# Fitting a minibinder to Legionella Ribonuclease 3

A phenylalanine in a loop stands out from a largely helical site on the RNase III domain of Ribonuclease 3 from Legionella pneumophila. A 64-residue minibinder with three helices is modelled against this surface.

Target sequence: LERLCRRLNYHFNNIAYLKQALTHCSAGSDNYERFEFLGDSILSFVIANELFNRFPLHSEGQLSRLRSFLVKGEMLAEIAREIGLGDYLFLGQGELRSGGFRRTSILADALEAILAAIYLDGG

Starting binder: MSRRPPSPRALRAADNPENPEDVRQVFYELLDDGPDDAAESGTPLRRAWRRLARRVPRLARRLR

Backbone model:
């Protein structure tokens, strides 16, 4: 996991947060789903704050639509693939057999969960 | 505050975000702190992630 922390550009004080963010529900009950929930809000806030400051003349509707494209799963999955995140996921046997480590939804959800892990660890 | 005007591609995305290249350019510009880009290595996407990752602990310290 040290290589993953370098690729994430964050050193965890409590590595258990990262391990939970990497755990799909097929692999355990202490999985990334609650972290994903928090991480979605963290990501949305950071992006909304930047859009608000950078595009002062655009309407709420325009900013909301742009934000949705910036935070959607395909964008997040591209980042996850650049990091090589799929190699570190904990997947149950059936999910592993079906190629879950490549799946856009899983990669995106895990990346959001990692943001939550960073938030929980870095405070 | 780091307030650079949006590029033409970023303005197009704000008007109509259906072109993925224009949206990707907004993502890069939002997280770009200016001078840091000249000093950092890696793909634009990797650099954008680094900036996002740096913002999250700062947010946590302000809220907690």
């Amino acid at each position: 996991l040290e290589r993953l922390c370098r690729r994430l550009n964050y050193h965890f004080n409590n590595i258990a947060y990262l391990k939970q963010a990497l755990t799909h529900c097929s692999a355990g009950s202490d999985n990334y789903e609650r972290f994903e929930f928090l991480g979605d809000s963290i990501l949305s806030f950071v992006i909304a704050n930047e859009l608000f400051n950078r595009f002062p003349l655009h309407s709420e509707g325009q900013l909301s639509r742009l934000r949705s494209f910036l935070v959607k799963g395909e964008m997040l999955a591209e980042i996850a693939r650049e990091i090589g995140l799929g190699d570190y996921l904990f997947l149950g046997q059936g999910e592993l057999r079906s190629g879950g480590f490549r799946r856009t939804s899983i990669l995106a959800d895990a990346l959001e969960a990692i943001l939550a892990a960073i938030y929980l660890d870095g405070g | 505050m780091s307030r650079r005007p949006p590029s033409p591609r970023a303005l197009r995305a704000a008007d109509n975000p259906e072109n993925p290249e224009d949206v990707r350019q907004v993502f890069y510009e939002l997280l770009d702190d200016g001078p840091d880009d000249a000093a950092e290595s890696g793909t634009p996407l990797r650099r954008a992630w680094r900036r996002l990752a740096r913002r999250v602990p700062r947010l946590a310290r302000r809220l907690r």

That phenylalanine is target F55. All structures and outcomes here come from computer prediction, with nothing measured at the bench. Each design makes substitutions in the best binder so far, the incumbent, and is compared with it.

## R to E at position 46, P to A at position 57

In binder helix 3, R46 sits near the like-charged target R7, and P57 rests on target Y10 and I118. Predicted affinity rises, and both substitutions are kept. E46 forms a salt bridge with target R7, though it also nears target E82, while A57 meets target Y10 and G123. Turning repulsion into attraction plausibly helps, but either substitution could be responsible.

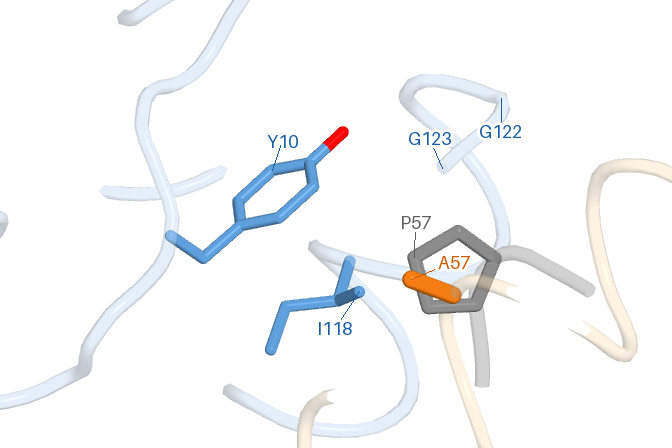
P to A at position 57, with the old side chain gray, the new one orange, and target Y10, I118 and G123 blue. These views use one predicted model apiece and draw its polar contacts as dashes; a bond that most other predictions lack is treated as absent in the text.

## D to L at position 32, A to T at position 53, V to M at position 56

The binder's loop residue D32 grazes target R54. In helix 3, A53 grazes target L8 and I118, and V56 nestles against target I42, L115, I118 and Y119. Predicted affinity falls sharply. L32 finds no stable partner, T53 presses on target I118, and M56 adds target V46. Binder W49 loses target L8, so crowding may displace the helix.

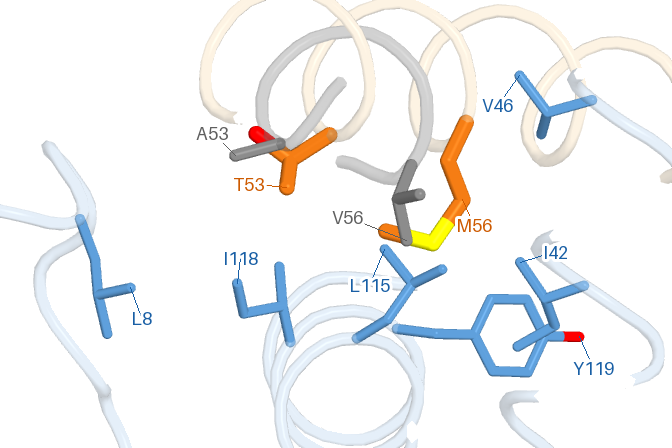
V to M at position 56 and A to T at position 53, near target I42, V46 and I118.

## N to L at position 16

The binder's loop residue N16 only brushes target R65. This design is predicted to bind worse. L16 reaches target R65, L66 and F69, but binder P6 and A14 leave target F55, suggesting that the new packing costs more than it gains.

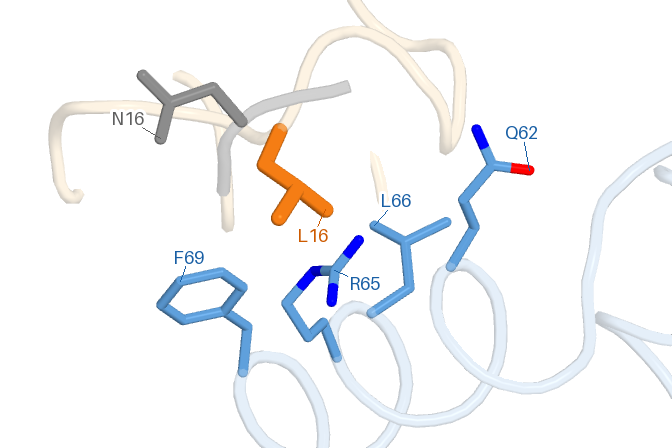
N to L at position 16, beside target R65, L66 and F69.

## L to H at position 30

In binder helix 2, L30 lies among target I47, E50, L51 and R54. Predicted affinity falls steeply. H30 exchanges those neighbors for target F55. A flat, polar ring probably cannot fill a space suited to leucine's branched hydrocarbon.

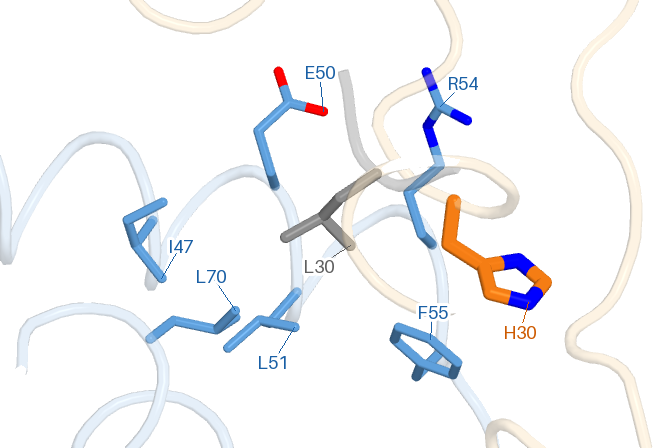
L to H at position 30, with target I47, L51, R54 and F55.

## A to Y at position 14, T to R at position 43

Binder A14, in helix 1, touches target F55 and H58, while T43, in a loop, hydrogen-bonds to target E82. The pair is predicted to bind worse. Y14 adds target L66, but R43 loses the hydrogen bond and brings positive charge near target R7, a possible source of the decline.

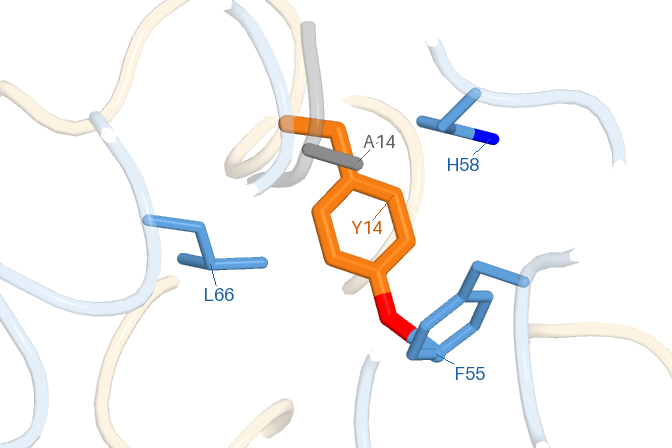
A to Y at position 14, near target F55, H58 and L66.

## E to N at position 46, W to Y at position 49

Binder E46 pairs with target R7. Binder W49 hydrogen-bonds to the target L8 backbone and lies among target L8, I79, L111, I114 and L115. Predicted affinity falls. N46 gives up the salt bridge, while Y49 loses target I114 and bonds to the target L111 backbone instead. Both the missing charge and the smaller ring could matter.

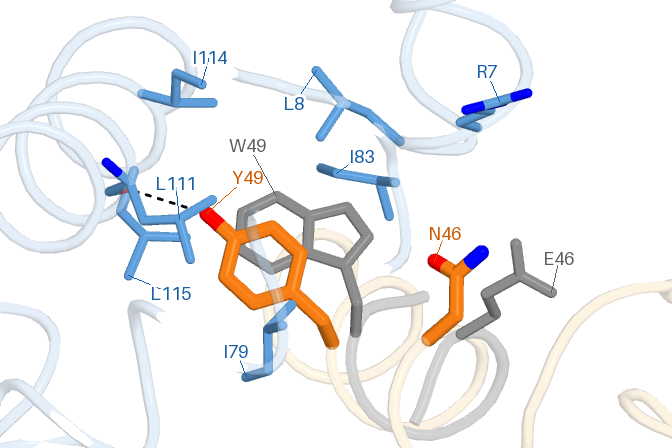
W to Y at position 49 and E to N at position 46, with target R7, L8 and L111.

## R to K at position 4

Binder R4, in the opening loop, skims target R54. Predicted affinity is essentially unchanged, and the incumbent stays. K4 makes a backbone hydrogen bond with that residue; preserving the positive charge probably keeps the effect small.

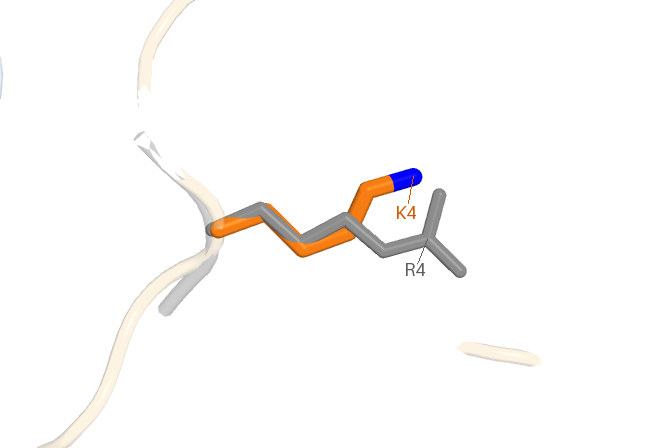
R to K at position 4, with no target residue near enough to draw.

## A to R at position 14, A to S at position 53, L to V at position 59

Binder A14 touches target F55 and H58, A53 skims target L8 and I118, and L59 in helix 3 covers target F45. The result is predicted to bind worse. R14 adds target L66 and a hydrogen bond to target H58, and S53 changes little. The shorter V59 hardly reaches target F45, which may outweigh those gains.

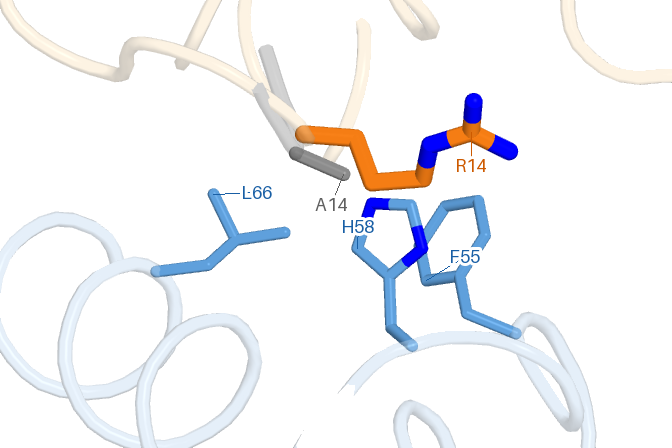
A to R at position 14, beside target F55, H58 and L66.

## A to L at position 53

Binder A53 makes only glancing contact with target L8 and I118. Predicted affinity rises, and this design becomes the incumbent. L53 settles against both residues, apparently filling a hydrophobic gap well enough to offset the loss of binder W49's hydrogen bond.

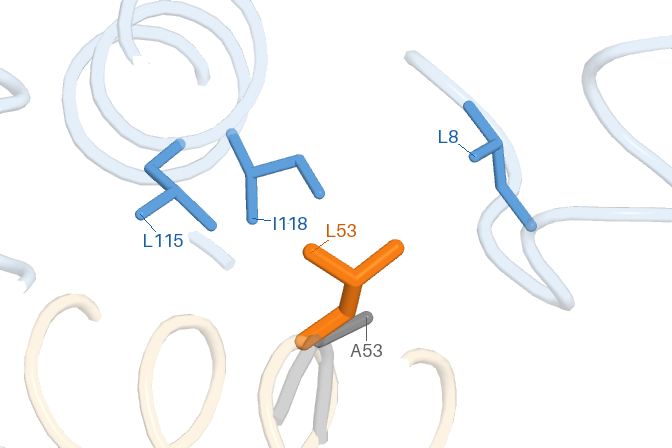
A to L at position 53, with target L8, L115 and I118.

## L to M at position 11, L to M at position 31, D to S at position 37

Binder L11, in helix 1, brushes target F55 and H58; L31 in helix 2 and D37 in a loop have no lasting contact. The design is predicted to bind better, so all three carry forward. M11 lies against target F55 and H58, M31 grazes target I47 and E50, and S37 stays free. Binder D15 gains a hydrogen bond to target H58. Flexible methionine may seat helix 1 better, though its share is not isolated.

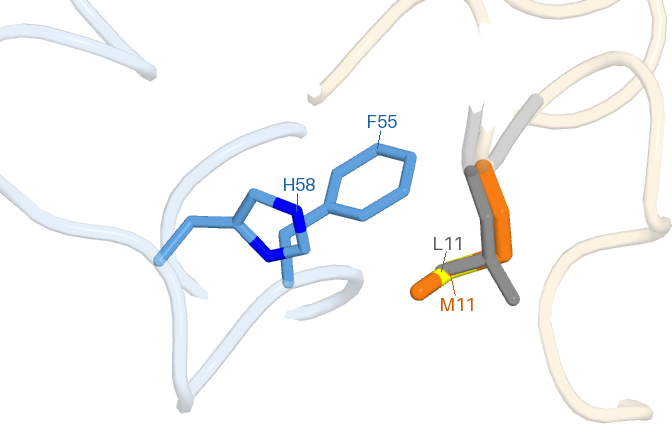
L to M at position 11, near target F55 and H58.

## N to E at position 16, V to F at position 26, A to H at position 57

Binder N16 skims target R65, V26 in helix 2 meets target L66 and L70, and A57 meets target Y10 and G123. Predicted affinity falls. E16 has no stable partner, F26 adds target L51 and F55, and H57 trades target G123 for G122. Binder M11 and D15 lose target H58, perhaps because the added bulk shifts helix 1.

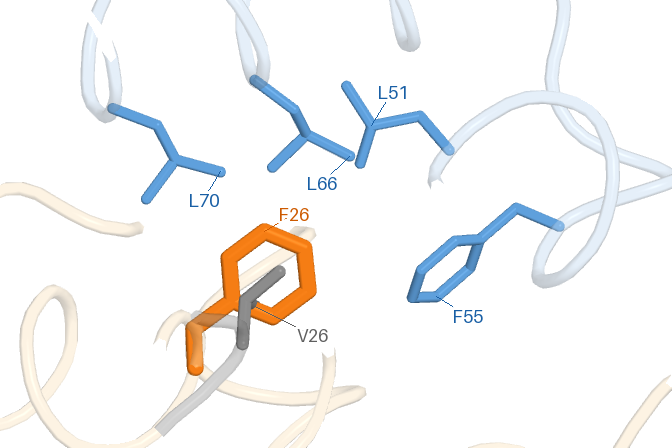
V to F at position 26, among target L51, F55, L66 and L70.

## A to W at position 13, P to Y at position 17, A to L at position 57

Binder A13, in helix 1, grazes target L66. The loop's P17 rests on target R65, L66 and F69, and A57 on target Y10 and G123. This combination is predicted to bind far worse. W13 finds no partner, Y17 keeps proline's neighbors, and L57 meets target Y10 and G122. Binder M11 loses its packing and E18 its salt bridge to target R65, possibly because proline shapes the loop.

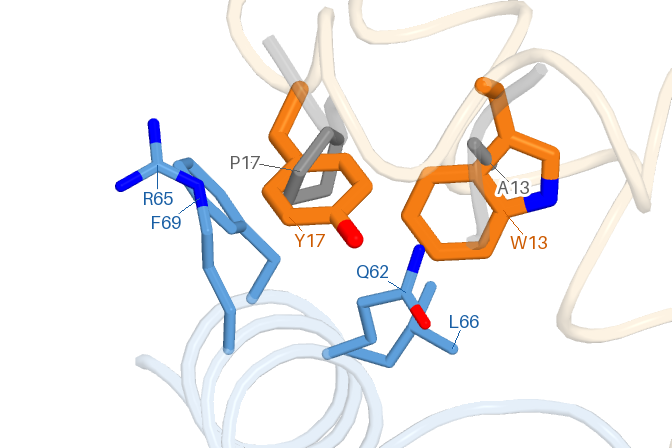
P to Y at position 17 and A to W at position 13, near target R65, L66 and F69.

## A to V at position 10, L to T at position 45

Binder A10, in helix 1, brushes target F55, and L45, in helix 3, lies on target E78 and I79. Predicted affinity falls a long way. V10 closes on target F55, while T45 keeps target I79 and hydrogen-bonds to target E82. That bond may be poor compensation for leucine's larger nonpolar surface.

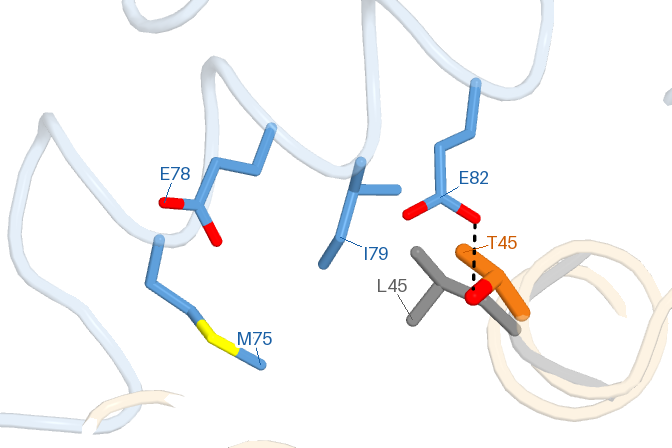
L to T at position 45, with target E78, I79 and E82.

## P to Y at position 17, L to T at position 45

Binder P17 again starts against target R65, L66 and F69, and L45 against target E78 and I79. The design is predicted to bind much worse. Y17 hydrogen-bonds to the target Q62 backbone and T45 to target E82, but binder E18 again loses its salt bridge. Both substitutions are suspect, although neither is tested alone.

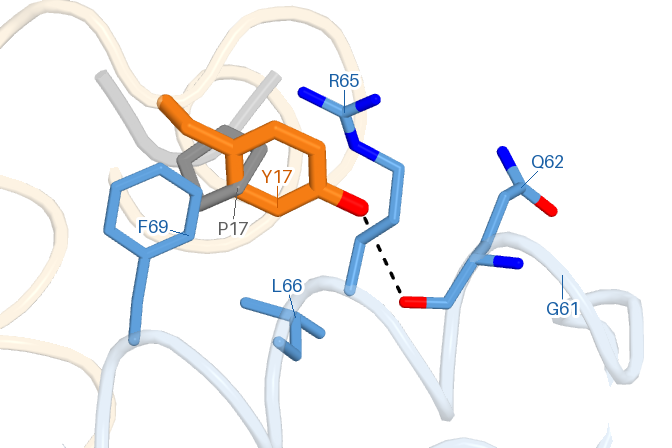
P to Y at position 17, beside target Q62, R65, L66 and F69.

## R to L at position 55, V to L at position 56

In binder helix 3, R55 forms a salt bridge with target E50, and V56 touches target I42 and L115. Predicted affinity falls heavily. L55 lies on target V46 and E50 without pairing charges, and L56 exchanges target I42 for I118 and Y119. The lost bridge, the extra bulk or both may be responsible.

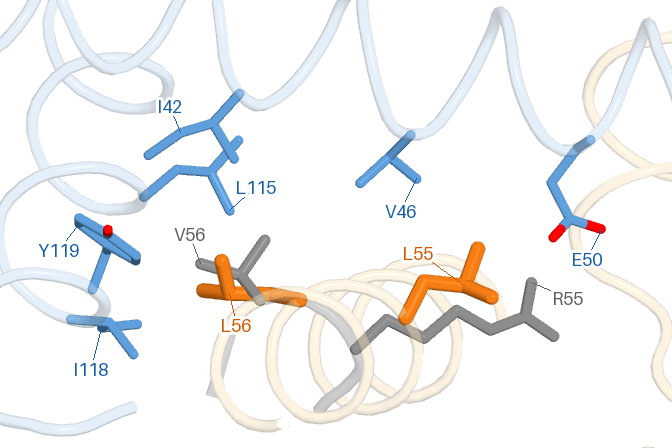
R to L at position 55 and V to L at position 56, with target I42, E50 and L115.

## A to L at position 14, R to P at position 61

Binder A14 contacts target F55 and H58, and R61, late in helix 3, contacts target G123. Here predicted affinity falls. L14 adds target L66 and P61 meets target Y119, while binder M11 and D15 lose target H58. Leucine may crowd its neighbors, and proline may strain the helix.

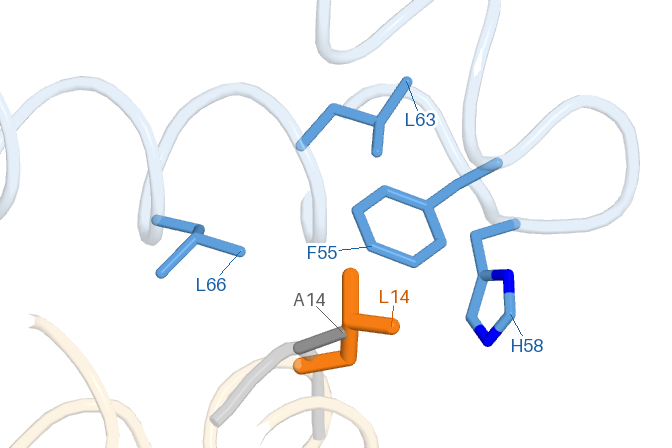
A to L at position 14, near target F55, H58 and L66.

## P to R at position 5

Binder P5, in the opening loop, lightly touches target R54. Predicted affinity holds about level, and the incumbent remains. R5 is just as peripheral, which probably explains the indifference.

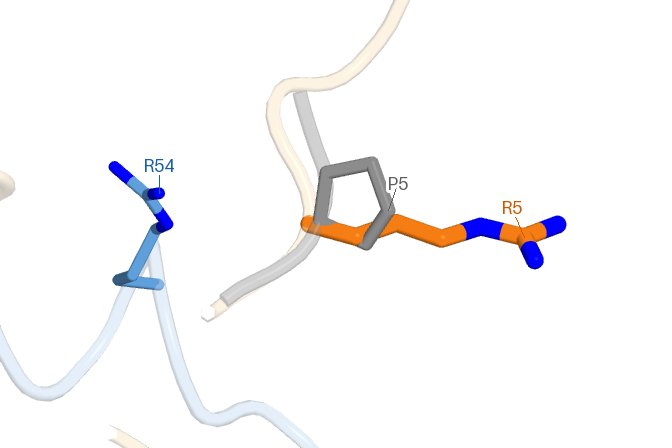
P to R at position 5, beside target R54.

## What this target wants

The best design overall carries M11, M31, S37, E46, L53 and A57, and is predicted to bind far better than the start, with a confidently modelled interface.

Final binder: MSRRPPSPRAMRAADNPENPEDVRQVFYELMDDGPDSAAESGTPLERAWRRLLRRVARLARRLR

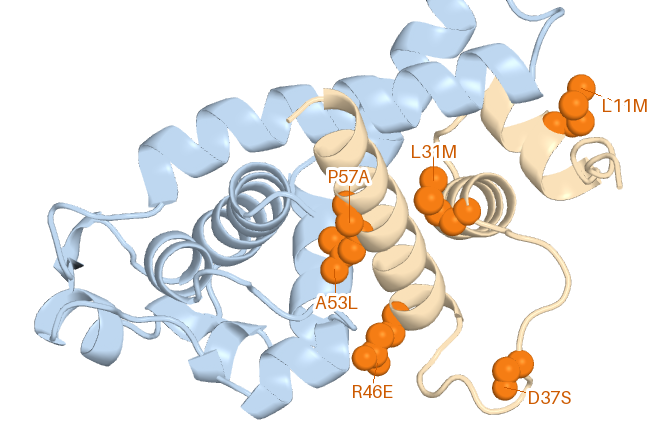
The final complex, with the target pale blue, the binder pale orange, and side chains that differ from the start as orange spheres.

The predictions favor hydrophobic side chains sized to their spaces. The clearest evidence, from single substitutions, supports leucine at binder position 30, against target L51, and at position 53, against target L8 and I118. Combined substitutions suggest keeping binder M11, P17, L45, W49, V56 and L59 as well.

Around that packing, the predictions favor complementary polar partners: binder E46 with target R7, binder R55 with target E50, binder E18 with target R65, and binder T43 with target E82.

They disfavor histidine at binder position 30 and leucine at 16 and, less certainly, larger side chains at 14, 26, 56 and 57. In these models, a bulkier residue often gains a contact of its own while its neighbors lose theirs.